Researcher: The target is a NUDIX hydrolase from Spirochaetota: MASKKSLSAITKNVKQIMKHLPYHGAGILIWRKNIHGKTEVLLGLRKYNPQRGKWSIPGGGWDEKKDGVEAGTTPNYRATAIRETQEEIRLSIDNVDDLTHLWQIHIPAYYFRVFAYNMTKKKDIVCHAEFSQLRWFPVDSLPDNVACFVRSQVSSLMKSID

The starting antibody Fv, numbered sequentially along its heavy (H:) and light (L:) chains, is: VH: EVHLVESGGGLVQPGRSLRLSCAASGFTFSDLEMHWVRQAPGKGLEWVSDILAGGSDSGYADSVKGRFTVSRDNAKNSLYLQMNSLRGEDTAIYYCAKLYRDDDGVTYGGMDVWGQGTTVTVSS VL: DIQMTQSPILLSASVGDRVTITCRASQSINNSLNWYQQRTNGSPRLLIYAASNLHSGVPSRFSGSGSGTDFTLTINSLQPDDEADYYCQQDYNALILTFGAGTRLEIK

This is the structural model for those sequences.
């Protein structure tokens, strides 16, 4: 028979979990045409969890104070994507209209959006924070160890520009 | 004009500690992952440790895990290796090295600049 | 850990020769392989990165090839100052980097 103490502990754990839901996040799939006219995407190799050892796009969680909301209570996913990209690879995107909505997963308690950014001009980029390497990959030669959904996001990109 | 200079090597007894330093210049130290690699006398190269640019994440070879601690001070452009519980097999030249970053900012996993090394001898 | 096996261990050749050094990984590492030169009493010097790309300042007589598990460093027209130890190193597993045991190149 569960005690009042036991029930209170269970209730507190549920409250703790619900404090962190729903999750909202955003990222940017950065792409270019190389000097041979082939499409390449920029991926970074993460060295810590949750994507440890995998090539992924810049991105992360929404921060209400830093990123704000769009009309009403909708998280400003574009602001999140821009901020995380600046933090992780030092790329500044000054015009939000340069981002095109590309891909999303919206399921209960988990909302993630990916925008495309065409890097048409040389810009300074560097590994920072979570990335140890940062490389351009031809879309037909992605590394084996890409993060979940990277191939799906690249497929969406190719449909949108071809 | 990229330079890495190691210091702090010396002769120490087993079980003692030593702290190595690596002074960096000629590049933006705070933007690059740094590595320690060692070479025992007459032997090949052995990776020891790394630390990401932000200083919050680091890795270690199994042979040194729990005994060595890598750290960095980005304000001083300095990398450190705290070596505790030293053993005879830790006797080596210790190099610091940085990853290669090309003119476009693309970063690879090869190490393009190495210091001259500092020698650690662990002996009774 | 990914084991890197170099061959030969020792190579003796003459100025002007074409020499090859091979490196085999215990699993596929795609093109995540680097080659280093280390002269006597010197620090390692990056020659080739990402299997086949020549690092800045490295003479064009050096070249790298291969992908997956089998990689080759080639020196065309050997010069006297190419006498050194040569190491391959994988960065596919960026959590634990590993080097080959080395190849010593001696000039006759």
């Amino acid at each position: 028979m569960a005690s009042k103490k036991s029930l209170s502990a269970i209730t507190k754990n549920v409250k703790q979990i619900m404090k962190h839901l729903p999750y909202h996040g955003a990222g940017i799939l950065i792409w270019r045409k190389n000097i041979h006219g082939k499409t390449e995407v920029l991926l970074g190799l993460r060295k810590y969890n949750p994507q440890r050892g995998k090539w992924s796009i810049p991105g992360g969680g929404w921060d209400e104070k830093k990123d704000g909301v769009e009309a009403g209570t909708t998280p400003n996913y574009r602001a999140t994507a821009i901020r995380e990209t600046q933090e992780e690879i030092r790329l500044s995107i000054d015009n939000v209209d340069d981002l095109t909505h590309l891909w999303q997963i919206h399921i209960p308690a988990y909302y993630f959006r990916v925008f495309a950014y065409n890097m048409t001009k040389k810009k300074d980029i560097v590994c920072h924070a979570e990335f140890s390497q940062l490389r351009w990959f031809p879309v037909d030669s992605l590394p084996d160890n890409v993060a979940c959904f990277v191939r799906s996001q690249v497929s969406s990109l190719m449909k949108s520009i071809d | 004009e990229v330079h890495l200079v190691e210091s702090g090597g010396g002769l120490v007894q087993p079980g003692r500690s030593l702290r190595l330093s690596c002074a960096a210049s000629g590049f933006t130290f705070s933007d690059l992952e740094m590595h320690w690699v060692r070479q025992a006398p007459g032997k090949g190269l052995e990776w020891v440790s790394d630390i990401l640019a932000g200083g919050s994440d680091s890795g270690y070879a199994d042979s040194v895990k729990g005994r060595f601690t890598v750290s960095r001070d980005n304000a001083k452009n300095s990398l450190y290796l705290q070596m505790n519980s030293l053993r005879g097999e830790d006797t080596a030249i210790y190099y610091c090295a940085k990853l290669y970053r090309d003119d476009d900012g693309v970063t690879y996993g090869g190490m393009d600049v190495w210091g001259q090394g500092t020698t650690v001898t662990v002996s009774s | 850990d990914i084991q890197m096996t170099q061959s030969p261990i020792l190579l003796s050749a003459s100025v002007g020769d074409r020499v090859t050094i091979t490196c085999r990984a215990s699993q596929s590492i795609n093109n995540s392989l680097n080659w280093y030169q280390q002269r006597t009493n010197g620090s390692p010097r990056l020659l080739i990165y990402a299997a086949s790309n020549l690092h800045s300042g490295v003479p064009s007589r050096f070249s790298g090839s291969g992908s997956g598990t089998d990689f080759t460093l080639t020196i065309n027209s050997l010069q006297p100052d190419d006498e050194a130890d040569y190491y391959c190193q994988q960065d596919y597993n960026a959590l634990i980097l590993t080097f080959g045991a080395g190849t010593r190149l001696e000039i006759k």

Modeller: The structures and effects discussed here are computed by a structural model, plausible but never measured.

Researcher: What happens with H:D104Y and L:D91E?

Modeller: Computed binding goes down sharply. In the starting design, H:D104 in CDR-H3 forms a salt bridge with target K122, and L:D91 in CDR-L3 forms one with target R135. Tyrosine removes the first charge and glutamate extends the second. Either could be responsible, and the mutant has no reliable placement to inspect.

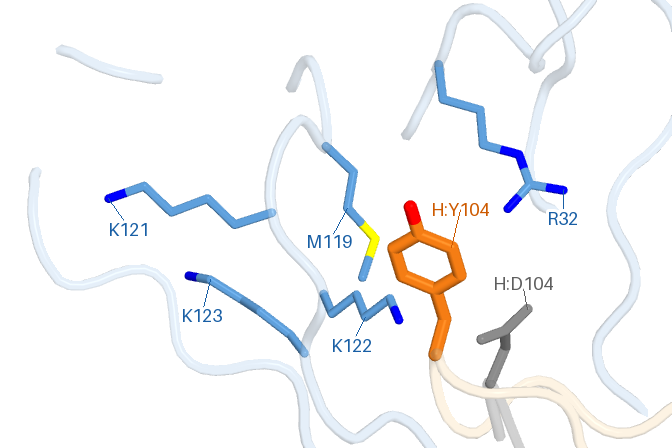
H:D104Y near target K122, with the old side chain gray, the new one orange and target residues blue. Here and below, any dashes link polar atoms that lie close in one sampled model; the text goes by what most predictions agree on, which may be fewer bonds.

Researcher: How about H:R101Y with L:N30F?

Modeller: The pair underperforms badly in silico. H:R101 in CDR-H3 rests against target V126, while L:N30 in CDR-L1 only grazes target P143 and D144. Both polar side chains become aromatic, and the model can no longer dock the antibody with confidence.

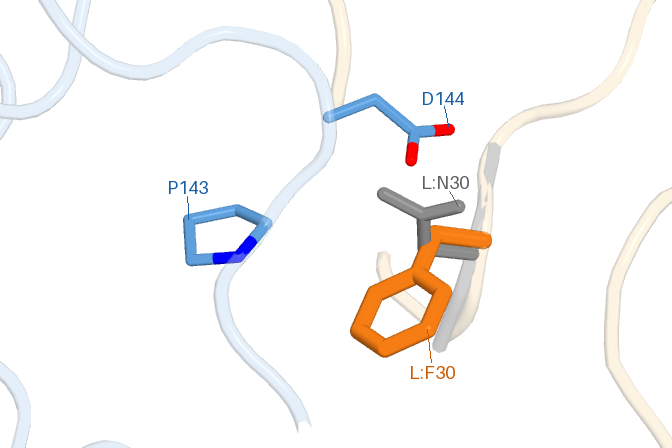
L:N30F, laid onto the earlier design's pose, beside target P143 and D144.

Researcher: And L:A94M with L:L95F?

Modeller: The modelled interaction gets much weaker. In CDR-L3, the backbone of L:A94 hydrogen-bonds to target K47, and L:L95 lies against target K47 and R52. Enlarging both may crowd this patch, though the resulting pose is too uncertain to show it.

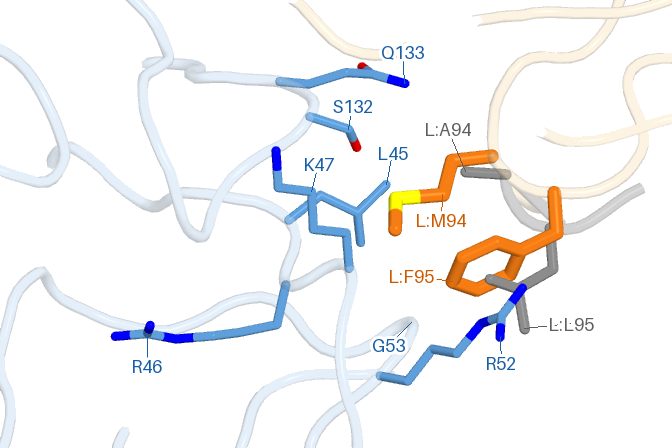
L:A94M and L:L95F near target K47, R52 and S132.

Researcher: What does L:S32T do?

Modeller: It is expected to hurt. This CDR-L1 position only brushes target R135, with or without threonine's extra methyl group, so the contacts don't explain the loss.

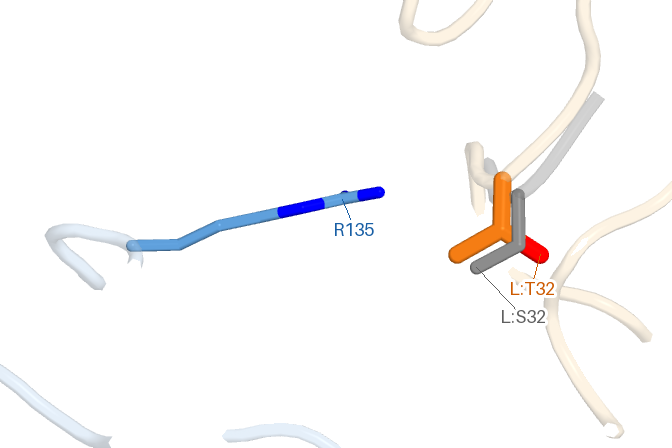
L:S32T beside target R135.

Researcher: What about H:R101I with H:Y108F?

Modeller: That mutant comes out far behind in the prediction. It removes the arginine's charge beside target V126 and the hydroxyl from the CDR-H3 tyrosine lying against target R135. Both replacements could in principle still pack, but no dependable pose emerges, and their effects can't be separated.

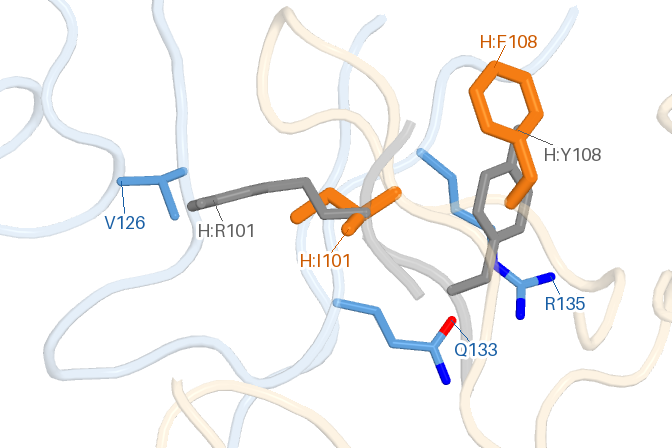
H:R101I and H:Y108F with target V126, Q133 and R135.

Researcher: How do H:D104E and L:Y92F fare?

Modeller: Computed binding goes down. The acid paired with target K122 grows by one carbon, and the CDR-L3 ring against target N145 loses its hydroxyl. Acid length or that hydroxyl may matter, but the mutant's placement is uncertain.

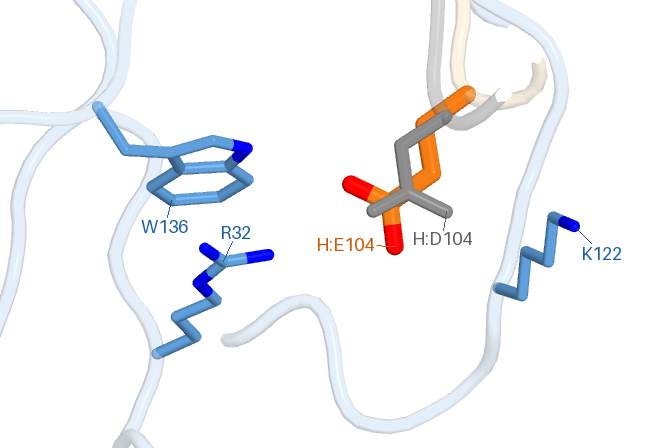
H:D104E near target R32, K122 and W136.

Researcher: And H:D31Y with L:A94Y?

Modeller: They are expected to hurt a great deal. H:D31 in CDR-H1 touches target V126, and L:A94 sits at target K47. With large rings at both, the model finds no convincing fit. Bulk at L:94 is again a suspect, but again has company.

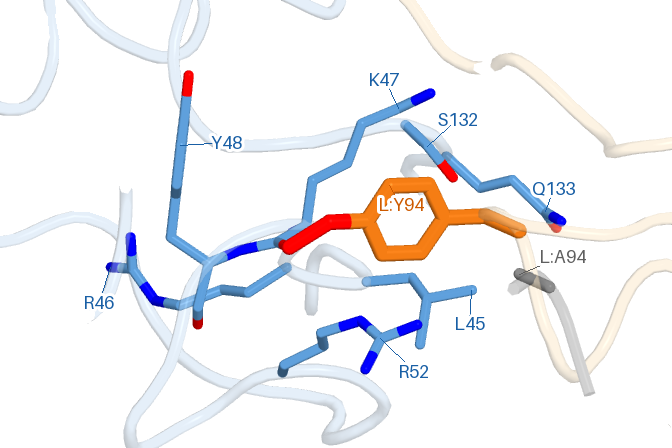
L:A94Y near target K47, Y48 and S132.

Researcher: What does H:R101F do alone?

Modeller: It underperforms heavily in silico. Phenylalanine might seem a natural partner for target V126, yet the arginine's contact gives way to an unreliable pose. Tyrosine and isoleucine here were also in mutants that fell far behind, so I infer that arginine's charge or flexible reach matters beyond simple packing.

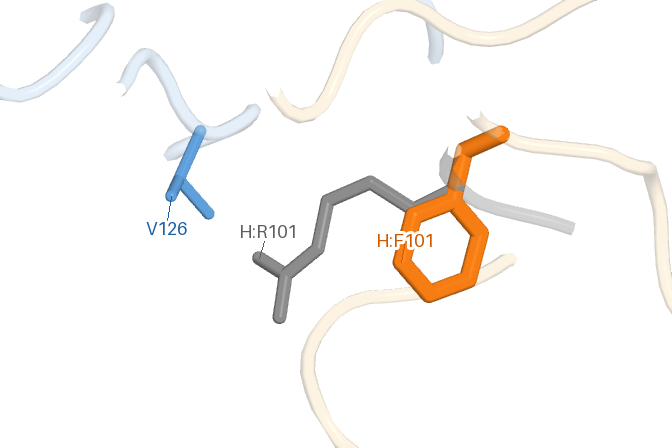
H:R101F beside target V126.

Researcher: What about H:S30I with H:L99Q?

Modeller: The modelled interaction weakens greatly. H:S30 in CDR-H1 only skims target H128, and H:L99 in CDR-H3 only skims target S132. Such faint contacts don't explain why the mutant can't be placed with confidence. An effect on loop shape is one possibility.

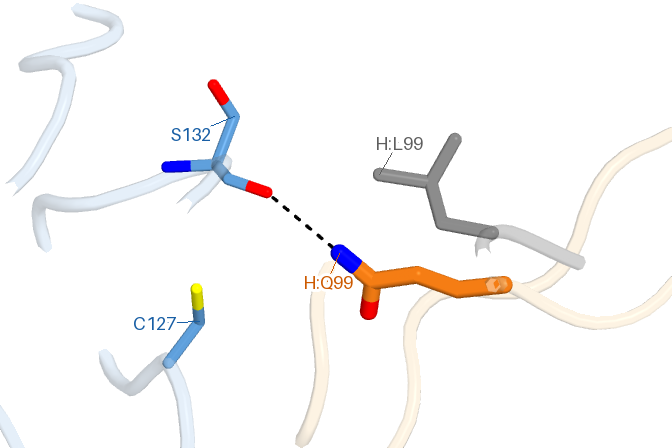
H:L99Q near target C127 and S132.

Researcher: How about H:D57N with H:V106I?

Modeller: This pair comes out ahead in the prediction and becomes the best design so far. H:N57 in CDR-H2 loses the charge but still lies against target Y48. In CDR-H3, H:I106 keeps valine's contact with target R135 and also reaches W136, a suitable partner for an extra nonpolar carbon. Elsewhere, H:D31 gains a salt bridge with target R90. Neither mutation can be credited alone, and both carry forward.

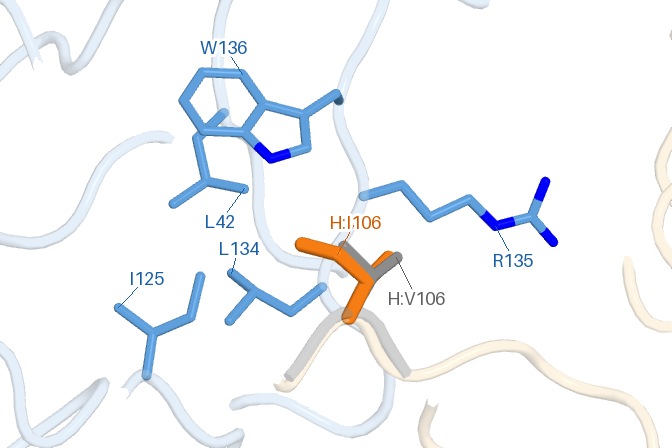
H:V106I with target L134, R135 and W136.

Researcher: On that design, what does H:T107A do?

Modeller: Computed binding goes down. Alanine retains this CDR-H3 position's packing on target C127 and Q133 and its backbone hydrogen bond with target L134. However, H:D31 loses its bridge to target R90, and H:R101 leaves target V126. Threonine's branched side chain may hold the loop in a shape that supports those contacts.

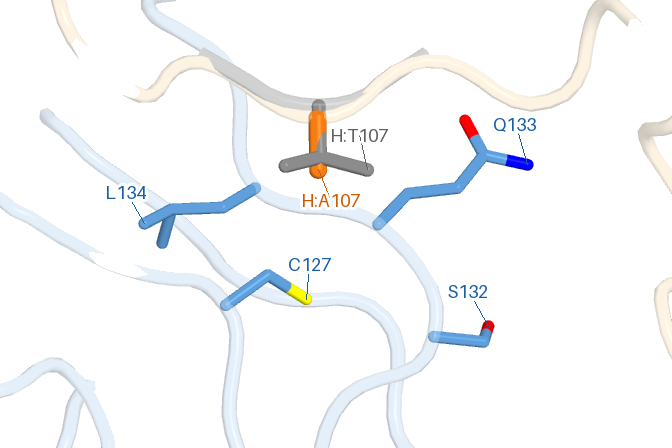
H:T107A with target C127, Q133 and L134.

Researcher: And L:A94N?

Modeller: It outperforms the best design so far in silico and is kept. The backbone bond to target K47 remains, while asparagine adds packing and a hydrogen bond with target S132. A compact amide plausibly suits that small hydroxyl partner. L:N30 also gains packing on target P143 and hydrogen bonds to the side chain and backbone of target D144.

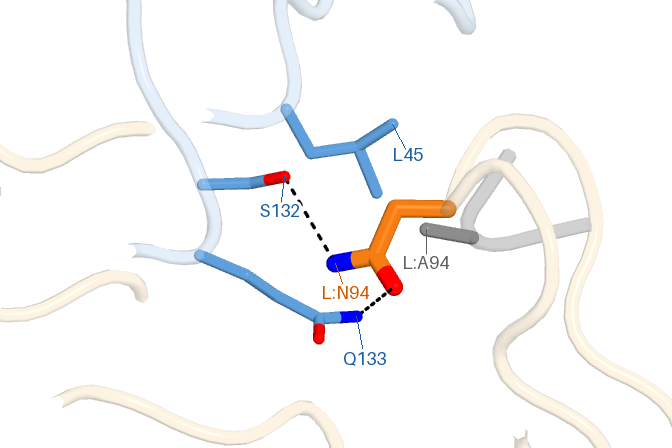
L:A94N near target L45, S132 and Q133.

Researcher: What happens with H:N57K and L:N31D?

Modeller: The modelled interaction gets stronger, and both join the best design so far. H:K57 still rests on target Y48, as a lysine's long chain can against a ring. In CDR-L1, the hydrogen bond from L:N31 to target R135 becomes a salt bridge from L:D31. Adding charge without bulk opposite an arginine is a plausible cause, though the lysine may contribute.

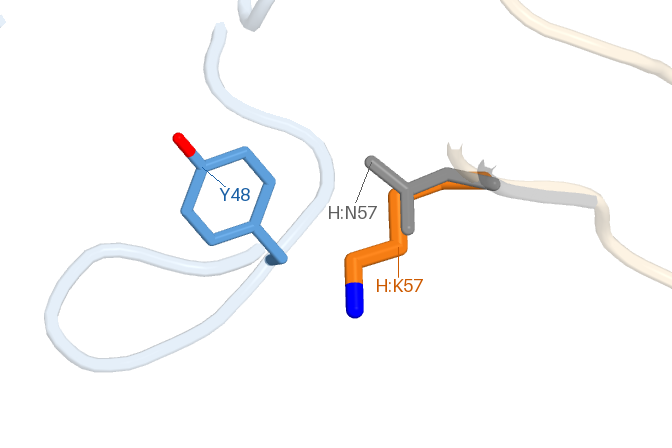
H:N57K beside target Y48.

Researcher: How about H:D104W with L:N94F?

Modeller: Computed binding drops steeply, leaving no trustworthy pose. Tryptophan can't form the salt bridge with target K122, and phenylalanine can't supply the side-chain hydrogen bond to target S132. This echoes the earlier bulky replacements at both positions, though none was isolated.

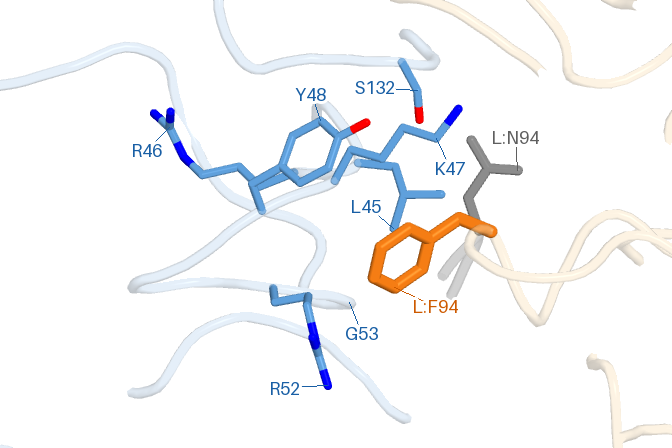
L:N94F near target K47, R52 and S132.

Researcher: And H:E33M with H:L99V?

Modeller: The prediction is about level, so neither is kept. In CDR-H1, H:M33 trades a salt bridge with target K47 for packing on K47 and S132, while H:V99 has no lasting target contact. H:R101 gains a hydrogen bond to the backbone of target I125, and L:N94 switches its bond from target S132 to Q133. H:T107 and H:G109 lose their contacts with Q133. These gains and losses may cancel.

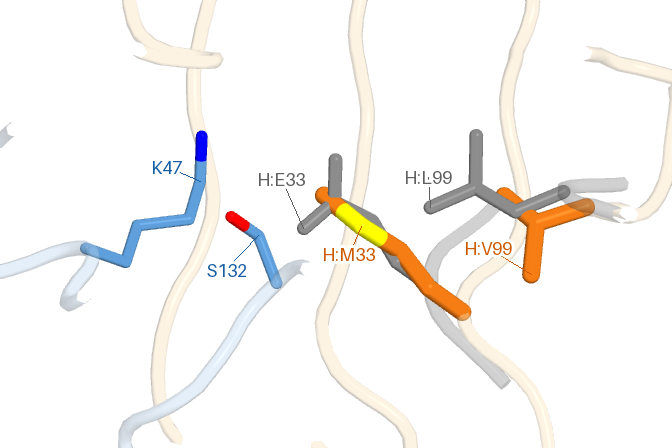
H:E33M and H:L99V with target K47 and S132.

Researcher: What if H:E33M comes with H:D103E?

Modeller: Computed binding is essentially unchanged, and the best design so far stays. Methionine again packs on target K47 and S132, and L:N94 again loses its bond to S132. In CDR-H3, either acid at H:103 only grazes target K122. Packing may compensate for the H:E33 salt bridge.

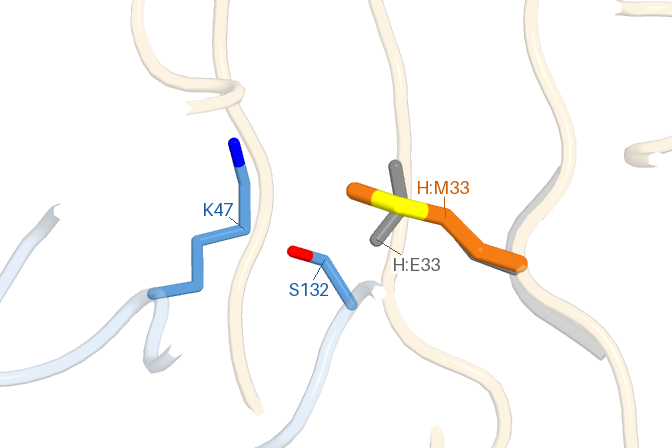
H:E33M beside target K47 and S132.

Researcher: What does H:S58T do?

Modeller: It roughly ties in silico and isn't kept. Neither side chain at this CDR-H2 position stays in touch with the target. L:D91 loses a backbone hydrogen bond to target Q133, with no apparent cost.

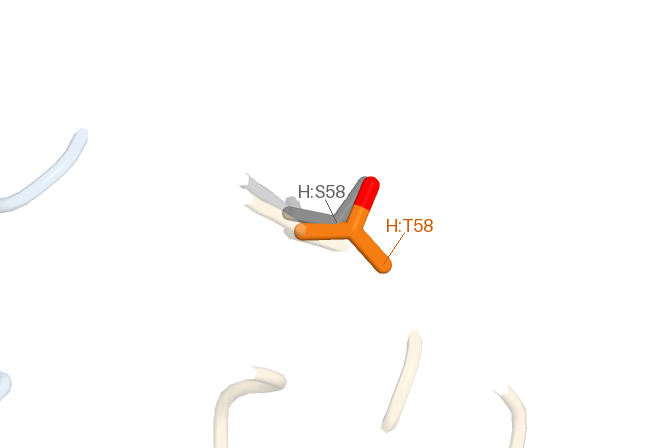
H:S58T, with no target residue close enough to be drawn.

Researcher: Which design is best overall?

Modeller: The one carrying H:D57K, H:V106I, L:N31D and L:A94N. It comes out far ahead of the start in the prediction, with a confidently modelled interface: VH: EVHLVESGGGLVQPGRSLRLSCAASGFTFSDLEMHWVRQAPGKGLEWVSDILAGGSKSGYADSVKGRFTVSRDNAKNSLYLQMNSLRGEDTAIYYCAKLYRDDDGITYGGMDVWGQGTTVTVSS VL: DIQMTQSPILLSASVGDRVTITCRASQSINDSLNWYQQRTNGSPRLLIYAASNLHSGVPSRFSGSGSGTDFTLTINSLQPDDEADYYCQQDYNNLILTFGAGTRLEIK

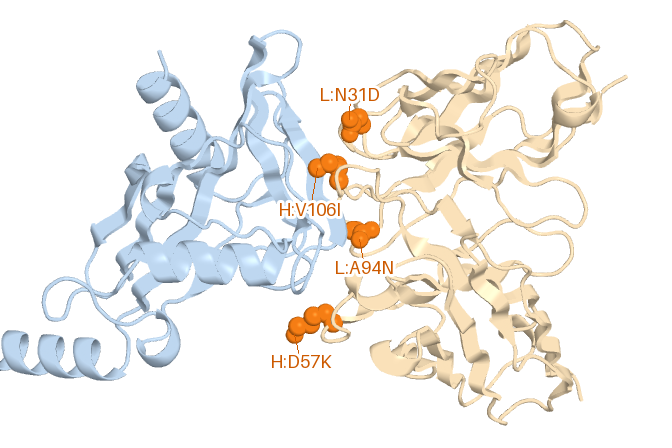
The final complex, with the target pale blue, the binder pale orange and side chains that differ from the start as orange spheres.

Researcher: What does this target want from a binder?

Modeller: The predictions favor acids facing its basic residues: H:D31 at target R90, H:D104 at K122, L:D31 at R135, and H:D50 and H:E33 at K47, although methionine appears tolerated at H:33.

Along the target strand from S132 to W136, they favor threonine at H:107, whose backbone pairs with L134, isoleucine at H:106 and tyrosine at H:108 against R135, and a compact polar asparagine at L:94 for S132. Around this, H:R101 rests on target V126, H:K57 on Y48 and H:L52 on K47, while L:N30 and L:Y92 hydrogen-bond to target D144 and N145.

The clearest things to avoid are phenylalanine at H:101, alanine at H:107 and threonine at L:32, each expected to hurt on its own. Bulky residues at L:94 and replacements for H:D104 also look unfavorable, though that evidence comes only from paired mutations. Overall, the predictions favor modest changes that extend a contact while preserving the polar ones already there.